# A nanobody interface on the Bacillales protein YkhA

The binder covers a surface of YkhA, a putative acyl-CoA thioester hydrolase from Bacillales, made of β-strands, a loop residue and a neighbouring helical region. The strands mix hydrophobic and charged side chains, while the helical region presents aromatic, aliphatic and acidic ones.

Target sequence: MSLTPKKPAESQVEMADIILPAQTNALGTIFGGEVMSYVDRIASIAASRHSGQSVVTASFDSLDFLSPIRLGEVILLRAVVTWTGRTSMEIMVTIEAENSRTGERRVTGVSFLTFVAVDHAGRPVEVPPLEPETDAEKYQFELAKDRAAHRKQRREKFVY

Starting nanobody (VHH) sequence: EVQLVESGGGVVQPGGSLRLSCAASGSSFIPLFTAWYRQAPGKQRELVALISRSGSTTSADSVKGRFTISRVNAKDTVYLQMNSLRPEDTALYYCYMLAVVGLSPEDYWGQGTLVTVSS

Computed backbone of the complex, before any changes:
Amino acid sequence: MSLTPKKPAESQVEMADIILPAQTNALGTIFGGEVMSYVDRIASIAASRHSGQSVVTASFDSLDFLSPIRLGEVILLRAVVTWTGRTSMEIMVTIEAENSRTGERRVTGVSFLTFVAVDHAGRPVEVPPLEPETDAEKYQFELAKDRAAHRKQRREKFVY
Amino acid sequence: EVQLVESGGGVVQPGGSLRLSCAASGSSFIPLFTAWYRQAPGKQRELVALISRSGSTTSADSVKGRFTISRVNAKDTVYLQMNSLRPEDTALYYCYMLAVVGLSPEDYWGQGTLVTVSS
């Protein structure tokens, strides 16, 4: 089966939102669970765009969150497909915070997630192969192969 | 913006050792990986060793067992320990970093540091 390859740029997604009181702890910084919710949602959109299918989160592989985001700041996110298996996609999500008064921005995190494309019956379906275009995308793809191999080996330790 | 500064190059006899360092500086970036590349006269630039954000490392076959890449967590400084040096290791060594700046990964190259292995 040969699906037409897609470039990372064809499915990338950006979003922004303002941090509200209900999302913060007593110190006025966003709950980690709220960040994970933003990350999961934007990643699912990128995965859906790439596959043309419904998707499910297979794993939340990592989140490096380096600085807090505070009440009233803007959270900025970008999701991009970094690697594809047969039915699976790895998504990288980058996170930036913006001070709404000054407009100053800082990188606050990076996350990797794995999604699987599914049909209307919930069965895994093939996705287009990723065709990295820039040198940065190619380096990312090569690094992602190692991450994908480690994920597969972890799952194989448990016979399903 | 990220700036990469290499140091530690020099002249050494065959069998000797050198330690290269790459110091990254700048505001608001997240390294995804750092690598050492080298380019000998008349040859294409080639990967020598790479260390990912997680600490996983990869080395070219030609240097396995002789070169070790490592990182000091608190300083964003990456080292290349070069042992058992050979004349064919003579090259200009470049630090490379892929880092998230803003919402996108960006490529950064250092100026290079020269390593000469000769008797």
């Amino acid at each position: 089966m040969s699906l037409t390859p897609k470039k990372p740029a064809e499915s990338q997604v950006e979003m922004a939102d303002i941090i509200l009181p209900a999302q913060t702890n007593a110190l006025g910084t966003i709950f980690g669970g709220e960040v994970m919710s933003y990350v999961d949602r934007i990643a699912s959109i990128a995965a859906s765009r790439h596959s043309g299918q419904s998707v499910v989160t297979a794993s939340f592989d990592s989140l490096d969150f380096l600085s807090p985001i505070r009440l009233g700041e803007v959270i900025l996110l970008r999701a991009v497909v970094t690697w594809t298996g047969r039915t699976s996609m790895e998504i990288m999500v980058t996170i930036e915070a913006e001070n709404s008064r000054t407009g100053e921005r800082r990188v606050t995190g990076v996350s990797f997630l794995t999604f699987v494309a599914v049909d209307h019956a919930g069965r895994p379906v093939e996705v287009p192969p990723l065709e990295p275009e820039t040198d940065a995308e190619k380096y990312q793809f090569e690094l992602a192969k190692d991450r994908a191999a480690h994920r597969k080996q972890r799952r194989e330790k448990f016979v399903y | 913006e990220v700036q990469l500064v290499e140091s530690g190059g020099g002249v050494v006899q065959p069998g000797g050792s050198l330690r290269l360092s790459c110091a990254a500086s700048g505001s608001s970036f997240i390294p995804l990986f750092t690598a050492w590349y080298r380019q000998a006269p008349g040859k294409q630039r080639e990967l020598v060793a790479l260390i990912s954000r997680s600490g996983s490392t990869t080395s070219a076959d030609s240097v396995k067992g002789r070169f070790t890449i490592s990182r000091v967590n608190a300083k964003d400084t990456v080292y290349l320990q070069m042992n058992s040096l050979r004349p064919e290791d003579t090259a200009l060594y470049y630090c490379y970093m892929l880092a998230v700046v803003g919402l996108s990964p960006e490529d950064y190259w250092g100026q290079g540091t020269l390593v000469t292995v000769s008797s």

Residues are numbered sequentially along each chain, not by an antibody scheme. All structures and outcomes here are computed predictions, unverified by experiment. Each candidate makes one change to the best design so far, initially the starting nanobody, and is compared with it.

## CDR3 and CDR1 across the strands and helical region

Isoleucine in place of the binder's Val100 is likely a wash for binding. Valine rests against target Thr94, and isoleucine keeps that contact while reaching Val107 and Val110. The strand surface appears to have room for a slightly longer branched side chain, but the added contact brings no clear gain, and valine stays.

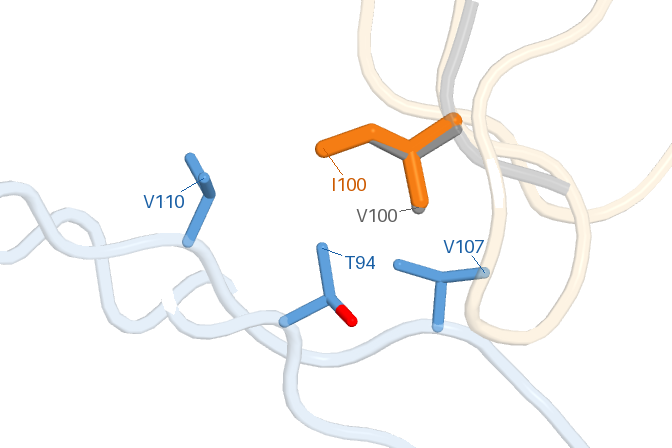
Isoleucine (orange, new) in place of Val100 (gray, old), with target Thr94, Val107 and Val110 in blue. The close-ups each come from a single predicted structure, whose polar contacts are dashed; some don't hold up in repeat predictions, and the text doesn't count them.

With tyrosine in place of Ile30, in CDR1, the binding outlook is likely neutral. Isoleucine lies against target Leu66, Val107 and Gly109. Tyrosine keeps Leu66 and exchanges the others for Val110 and a hydrogen bond to Asp64. The polar gain may simply offset the lost packing, and the change is not kept.

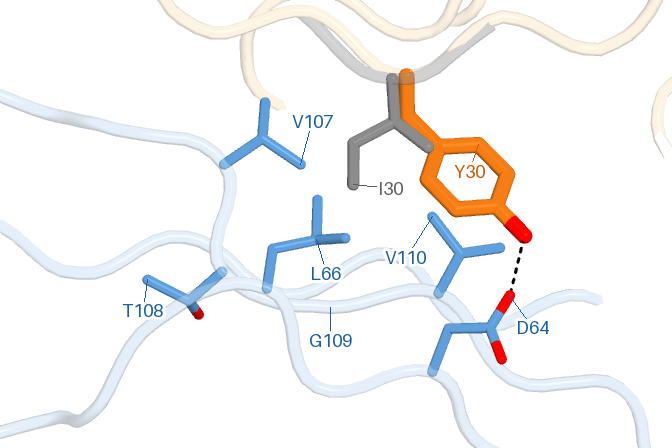
Tyrosine in place of Ile30, with target Asp64, Leu66 and Val107 through Val110.

When tryptophan goes in place of Phe33, predicted affinity holds. Both rings contact Tyr139 and Leu143 in the target's helical region. With the larger ring, however, binder Tyr37 loses its hydrogen bond to Tyr139 and binder Leu98 leaves Gln140, while Ile30 gains contact with target Val110. Extra bulk seems only to redistribute contacts, so the starting design stands.

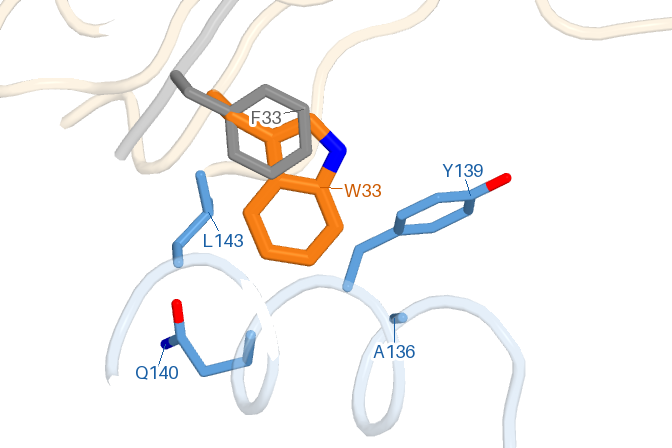
Tryptophan in place of Phe33, with target Ala136, Tyr139, Gln140 and Leu143.

## CDR1 and CDR2 beside the strands

For phenylalanine in place of Leu32, the model expects binding to fall sharply. Leucine only grazes target Met92, Val110 and Gln140, yet the candidate has no reliable bound arrangement. Such light contacts do not explain the loss. The ring may fit poorly between the partners or disturb CDR1, and leucine is retained.

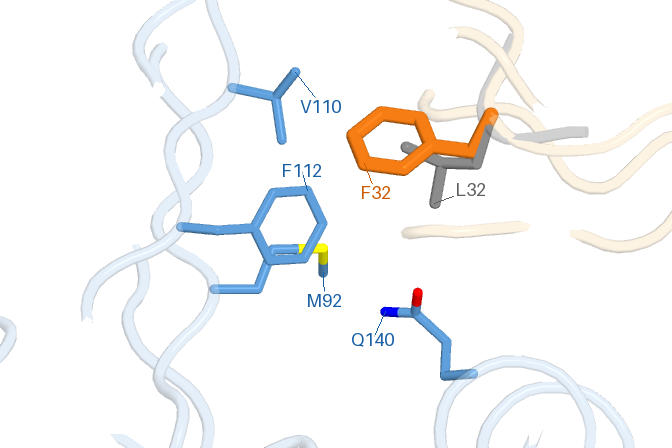
Phenylalanine in place of Leu32, laid onto the earlier design's pose, with target Met92, Val110, Phe112 and Gln140.

Glycine in place of Arg53, in CDR2, is likely a setback. Arginine forms a salt bridge with target Asp64, whereas glycine makes no persistent contact. Binder Leu98 also loses Gln140, although Ile30 picks up Val110. The missing charge pair is the most direct explanation, perhaps compounded by a more flexible loop. Arginine stays.

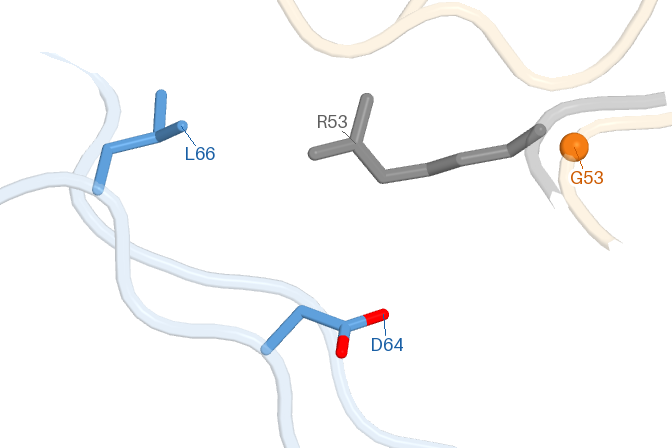
Glycine in place of Arg53, with target Asp64 and Leu66.

## CDR3 along the binding face

With histidine in place of Val100, the predicted binding outlook is strongly negative. Valine's contact with target Thr94 gives way to a complex that cannot be placed with confidence. Since isoleucine is tolerated here, this largely nonpolar patch probably suits a branched aliphatic group better than a flat, polar ring. The change is dropped.

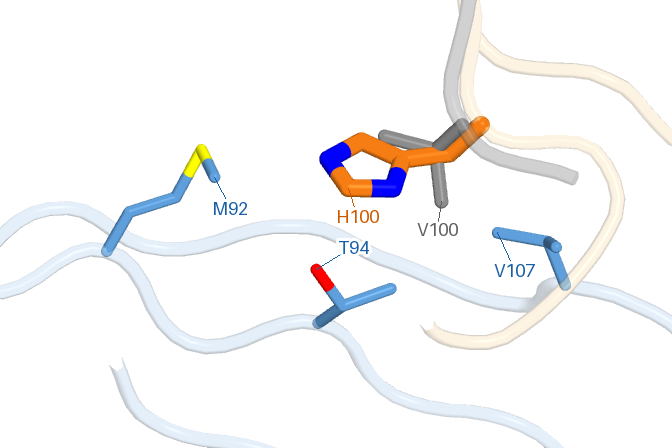
Histidine in place of Val100, with target Met92, Thr94 and Val107.

When isoleucine goes in place of Leu103, predicted affinity falls steeply. Leucine nestles against target Leu76, Leu77 and Arg78 on one strand and Thr94, Ile95 and Glu96 on another, and its backbone hydrogen-bonds to Thr94. The isomer yields no dependable binding mode. Branching next to the backbone may spoil both the fit and the local conformation, which suggests that hydrophobicity alone is insufficient. Leucine remains.

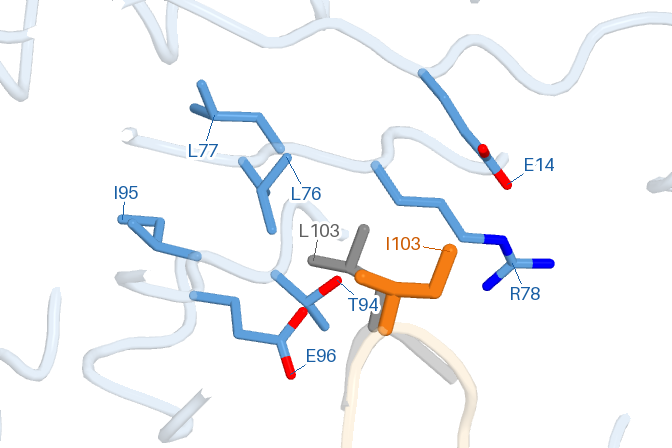
Isoleucine in place of Leu103, with target Glu14, Leu76 through Arg78 and Thr94 through Glu96.

For proline in place of Tyr96, the model expects a large drop in binding. The binder's tyrosine, at the base of CDR3, lies against target Tyr139, and the proline candidate finds no convincing position on the target. Proline removes both an aromatic ring and a backbone NH, so lost packing and a distorted loop base are both plausible causes. It is not adopted.

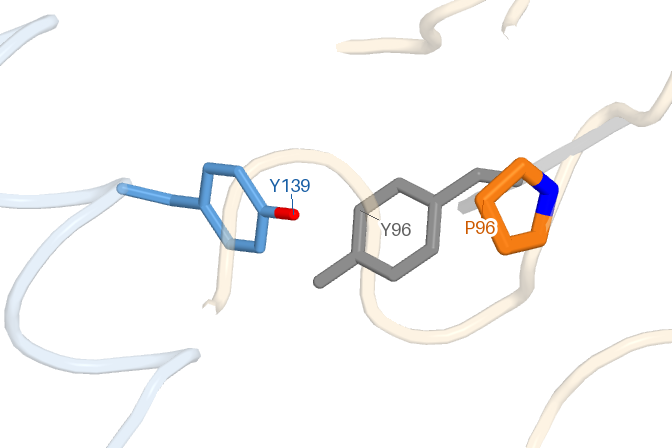
Proline in place of Tyr96, laid onto the earlier design's pose, with target Tyr139.

## Where the strands meet the helical region

Aspartate in place of Leu32 is likely a major setback. Leucine's faint contacts with target Met92, Val110 and Gln140 again give way to an uncertain complex. Burying a charge in these mostly nonpolar surroundings would be costly, but the similar result with phenylalanine suggests that leucine's shape matters too. The starting design remains the best design so far.

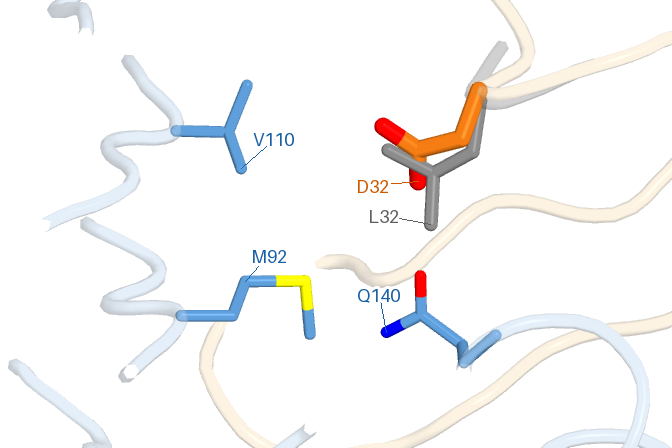
Aspartate in place of Leu32, laid onto the earlier design's pose, with target Met92, Val110 and Gln140.

With valine in place of Ser104, the outlook for binding is likely neutral. Serine only brushes target Arg78, while valine packs against it, and binder Ile30 and Val100 gain contacts with Val110 and Val107, respectively. Arginine's long side chain can accommodate a nonpolar neighbour, but no clear benefit follows. Serine is kept.

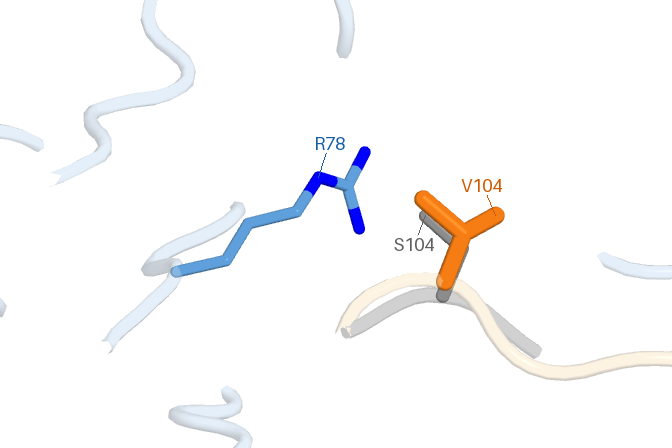
Valine in place of Ser104, with target Arg78.

When alanine goes in place of Phe33, predicted affinity rises markedly. The small side chain keeps contact with target Leu143 and gives up Tyr139, which binder Leu50 and Leu98 now pack against instead. Further away, Ser104 gains a hydrogen bond to target Arg78. Removing the ring probably lets the surrounding binder residues settle against the helical region, an opportunity that tryptophan does not offer. This candidate becomes the best design so far, and Ala33 is carried forward.

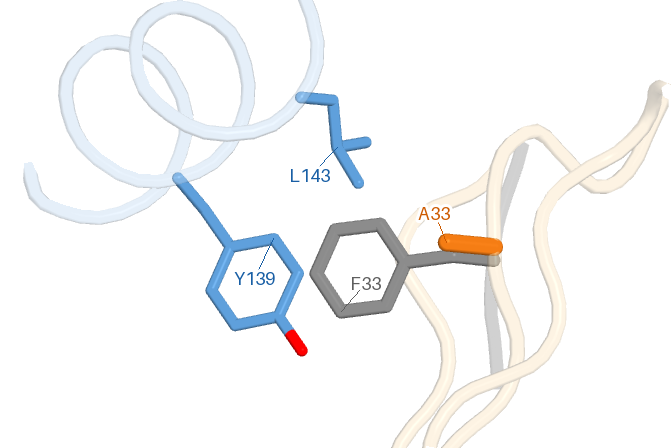
Alanine in place of Phe33, with target Tyr139 and Leu143.

For leucine in place of Pro105, the model expects binding to rise. Proline contacts target Met92, whereas leucine lies against Ala136, Glu137 and Gln140 in the helical region, and binder Val100 takes over Met92. Binder Asp107 now rests on Ala136 and no longer sits close to the like-charged target Asp135. Broader packing and reduced repulsion may both contribute. Leu105 joins Ala33 in the best design so far.

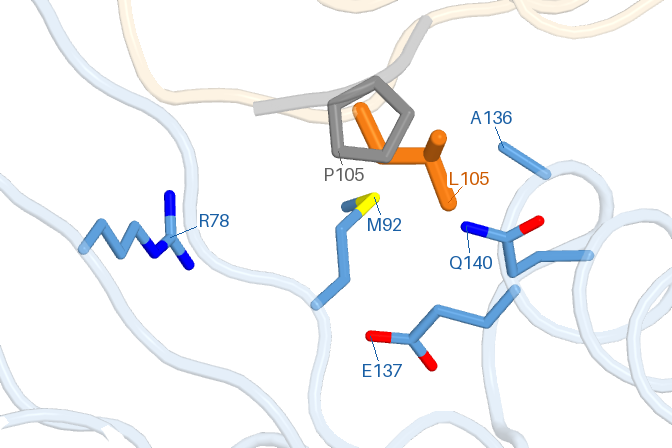
Leucine in place of Pro105, with target Arg78, Met92, Ala136, Glu137 and Gln140.

Tyrosine in place of Leu32 is likely a severe setback. In the best design so far, leucine lightly touches target Met92, Val110, Gln140 and Leu143. With tyrosine, no trustworthy complex emerges. Both aromatic rings and a small charged group thus fare badly here, which suggests a need for leucine's shape and nonpolar character, possibly to support CDR1. The change is set aside.

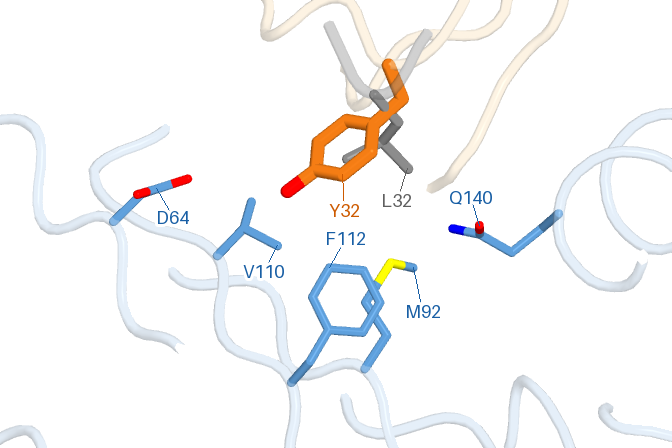
Tyrosine in place of Leu32, laid onto the earlier design's pose, with target Asp64, Met92, Val110, Phe112 and Gln140.

## CDR3 against the helical region

With phenylalanine in place of Leu105, the binding outlook is likely unchanged. The ring preserves the contacts with target Ala136, Glu137 and Gln140 and also reaches Met92. Binder Val100 trades Met92 for Val110, and the Leu103 backbone gains a hydrogen bond to target Arg78. Either sizeable hydrophobic side chain appears able to cover this patch, and leucine stays.

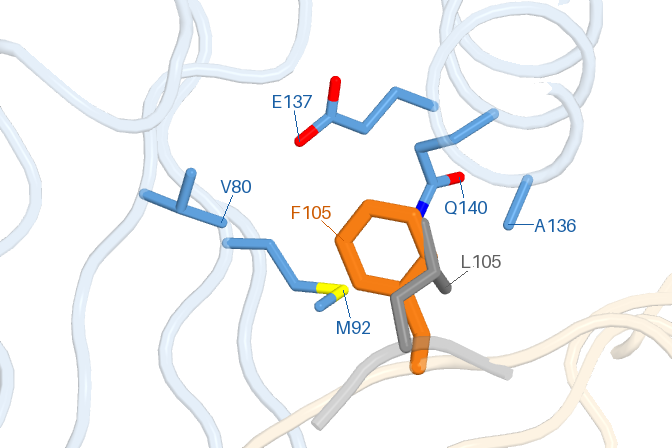
Phenylalanine in place of Leu105, with target Val80, Met92, Ala136, Glu137 and Gln140.

When proline goes in place of Leu98, predicted affinity falls. Leucine spans target Ala136, Tyr139 and Gln140, while proline contacts only Leu143. The binder also loses the hydrogen bonds from Tyr37 to Tyr139 and from Ser28 to the Val107 backbone. Binder Leu50 moves from Tyr139 to Asp146, and Leu32 presses on target Val110 and Phe112. These scattered shifts suggest that the binder sits differently, with a weaker hold around Tyr139. Leu98 is retained.

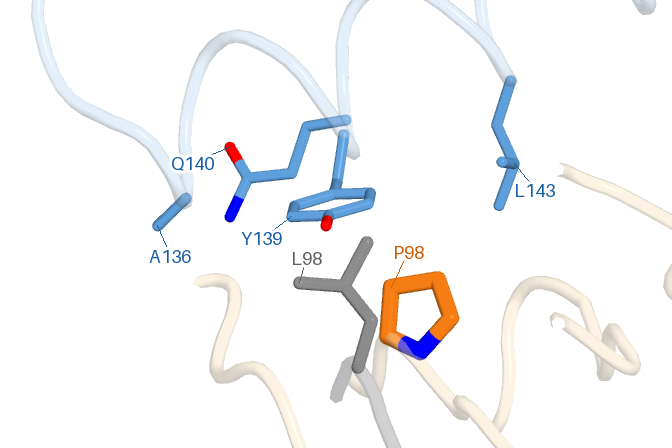
Proline in place of Leu98, with target Ala136, Tyr139, Gln140 and Leu143.

## The complete interface

The best design overall carries alanine in place of Phe33 and leucine in place of Pro105. It is predicted to bind far better than the starting nanobody, and its interface is modelled with confidence.

Final sequence: EVQLVESGGGVVQPGGSLRLSCAASGSSFIPLATAWYRQAPGKQRELVALISRSGSTTSADSVKGRFTISRVNAKDTVYLQMNSLRPEDTALYYCYMLAVVGLSLEDYWGQGTLVTVSS

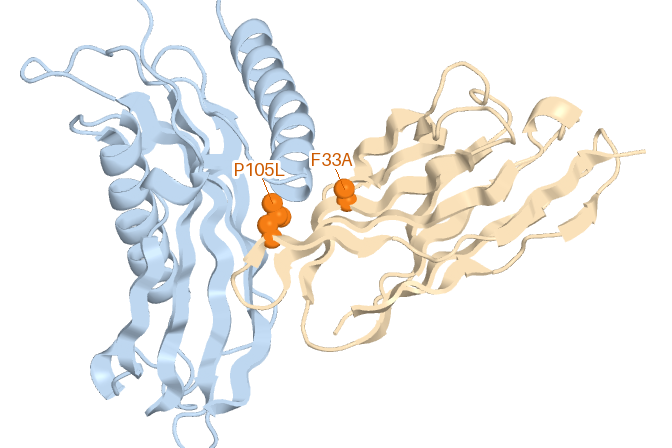
The whole final complex, with the target in pale blue, the binder in pale orange and the changed side chains, Ala33 and Leu105, as orange spheres.

On the target's strands, the predictions favor leucine at binder position 103, a branched aliphatic residue at 100 against Thr94, and Arg53 paired with Asp64. Position 30 accepts isoleucine or tyrosine beside target Leu66, and position 104 accepts serine or valine beside Arg78.

In the helical region, they favor a small residue, alanine, at binder position 33, with Tyr37, Leu50, Tyr96 and Leu98 gathered around target Tyr139. Leucine or phenylalanine at 105 covers Ala136, Glu137 and Gln140. Between the two regions, leucine is preferred at 32 despite its light contacts.

The predictions argue against aromatic residues or aspartate at 32, glycine at 53, proline at 96 or 98, histidine at 100 and isoleucine at 103. Aromatic bulk at 33 and proline at 105 are tolerated but less favorable. Overall, this surface is predicted to reward a matching side-chain shape more than added size.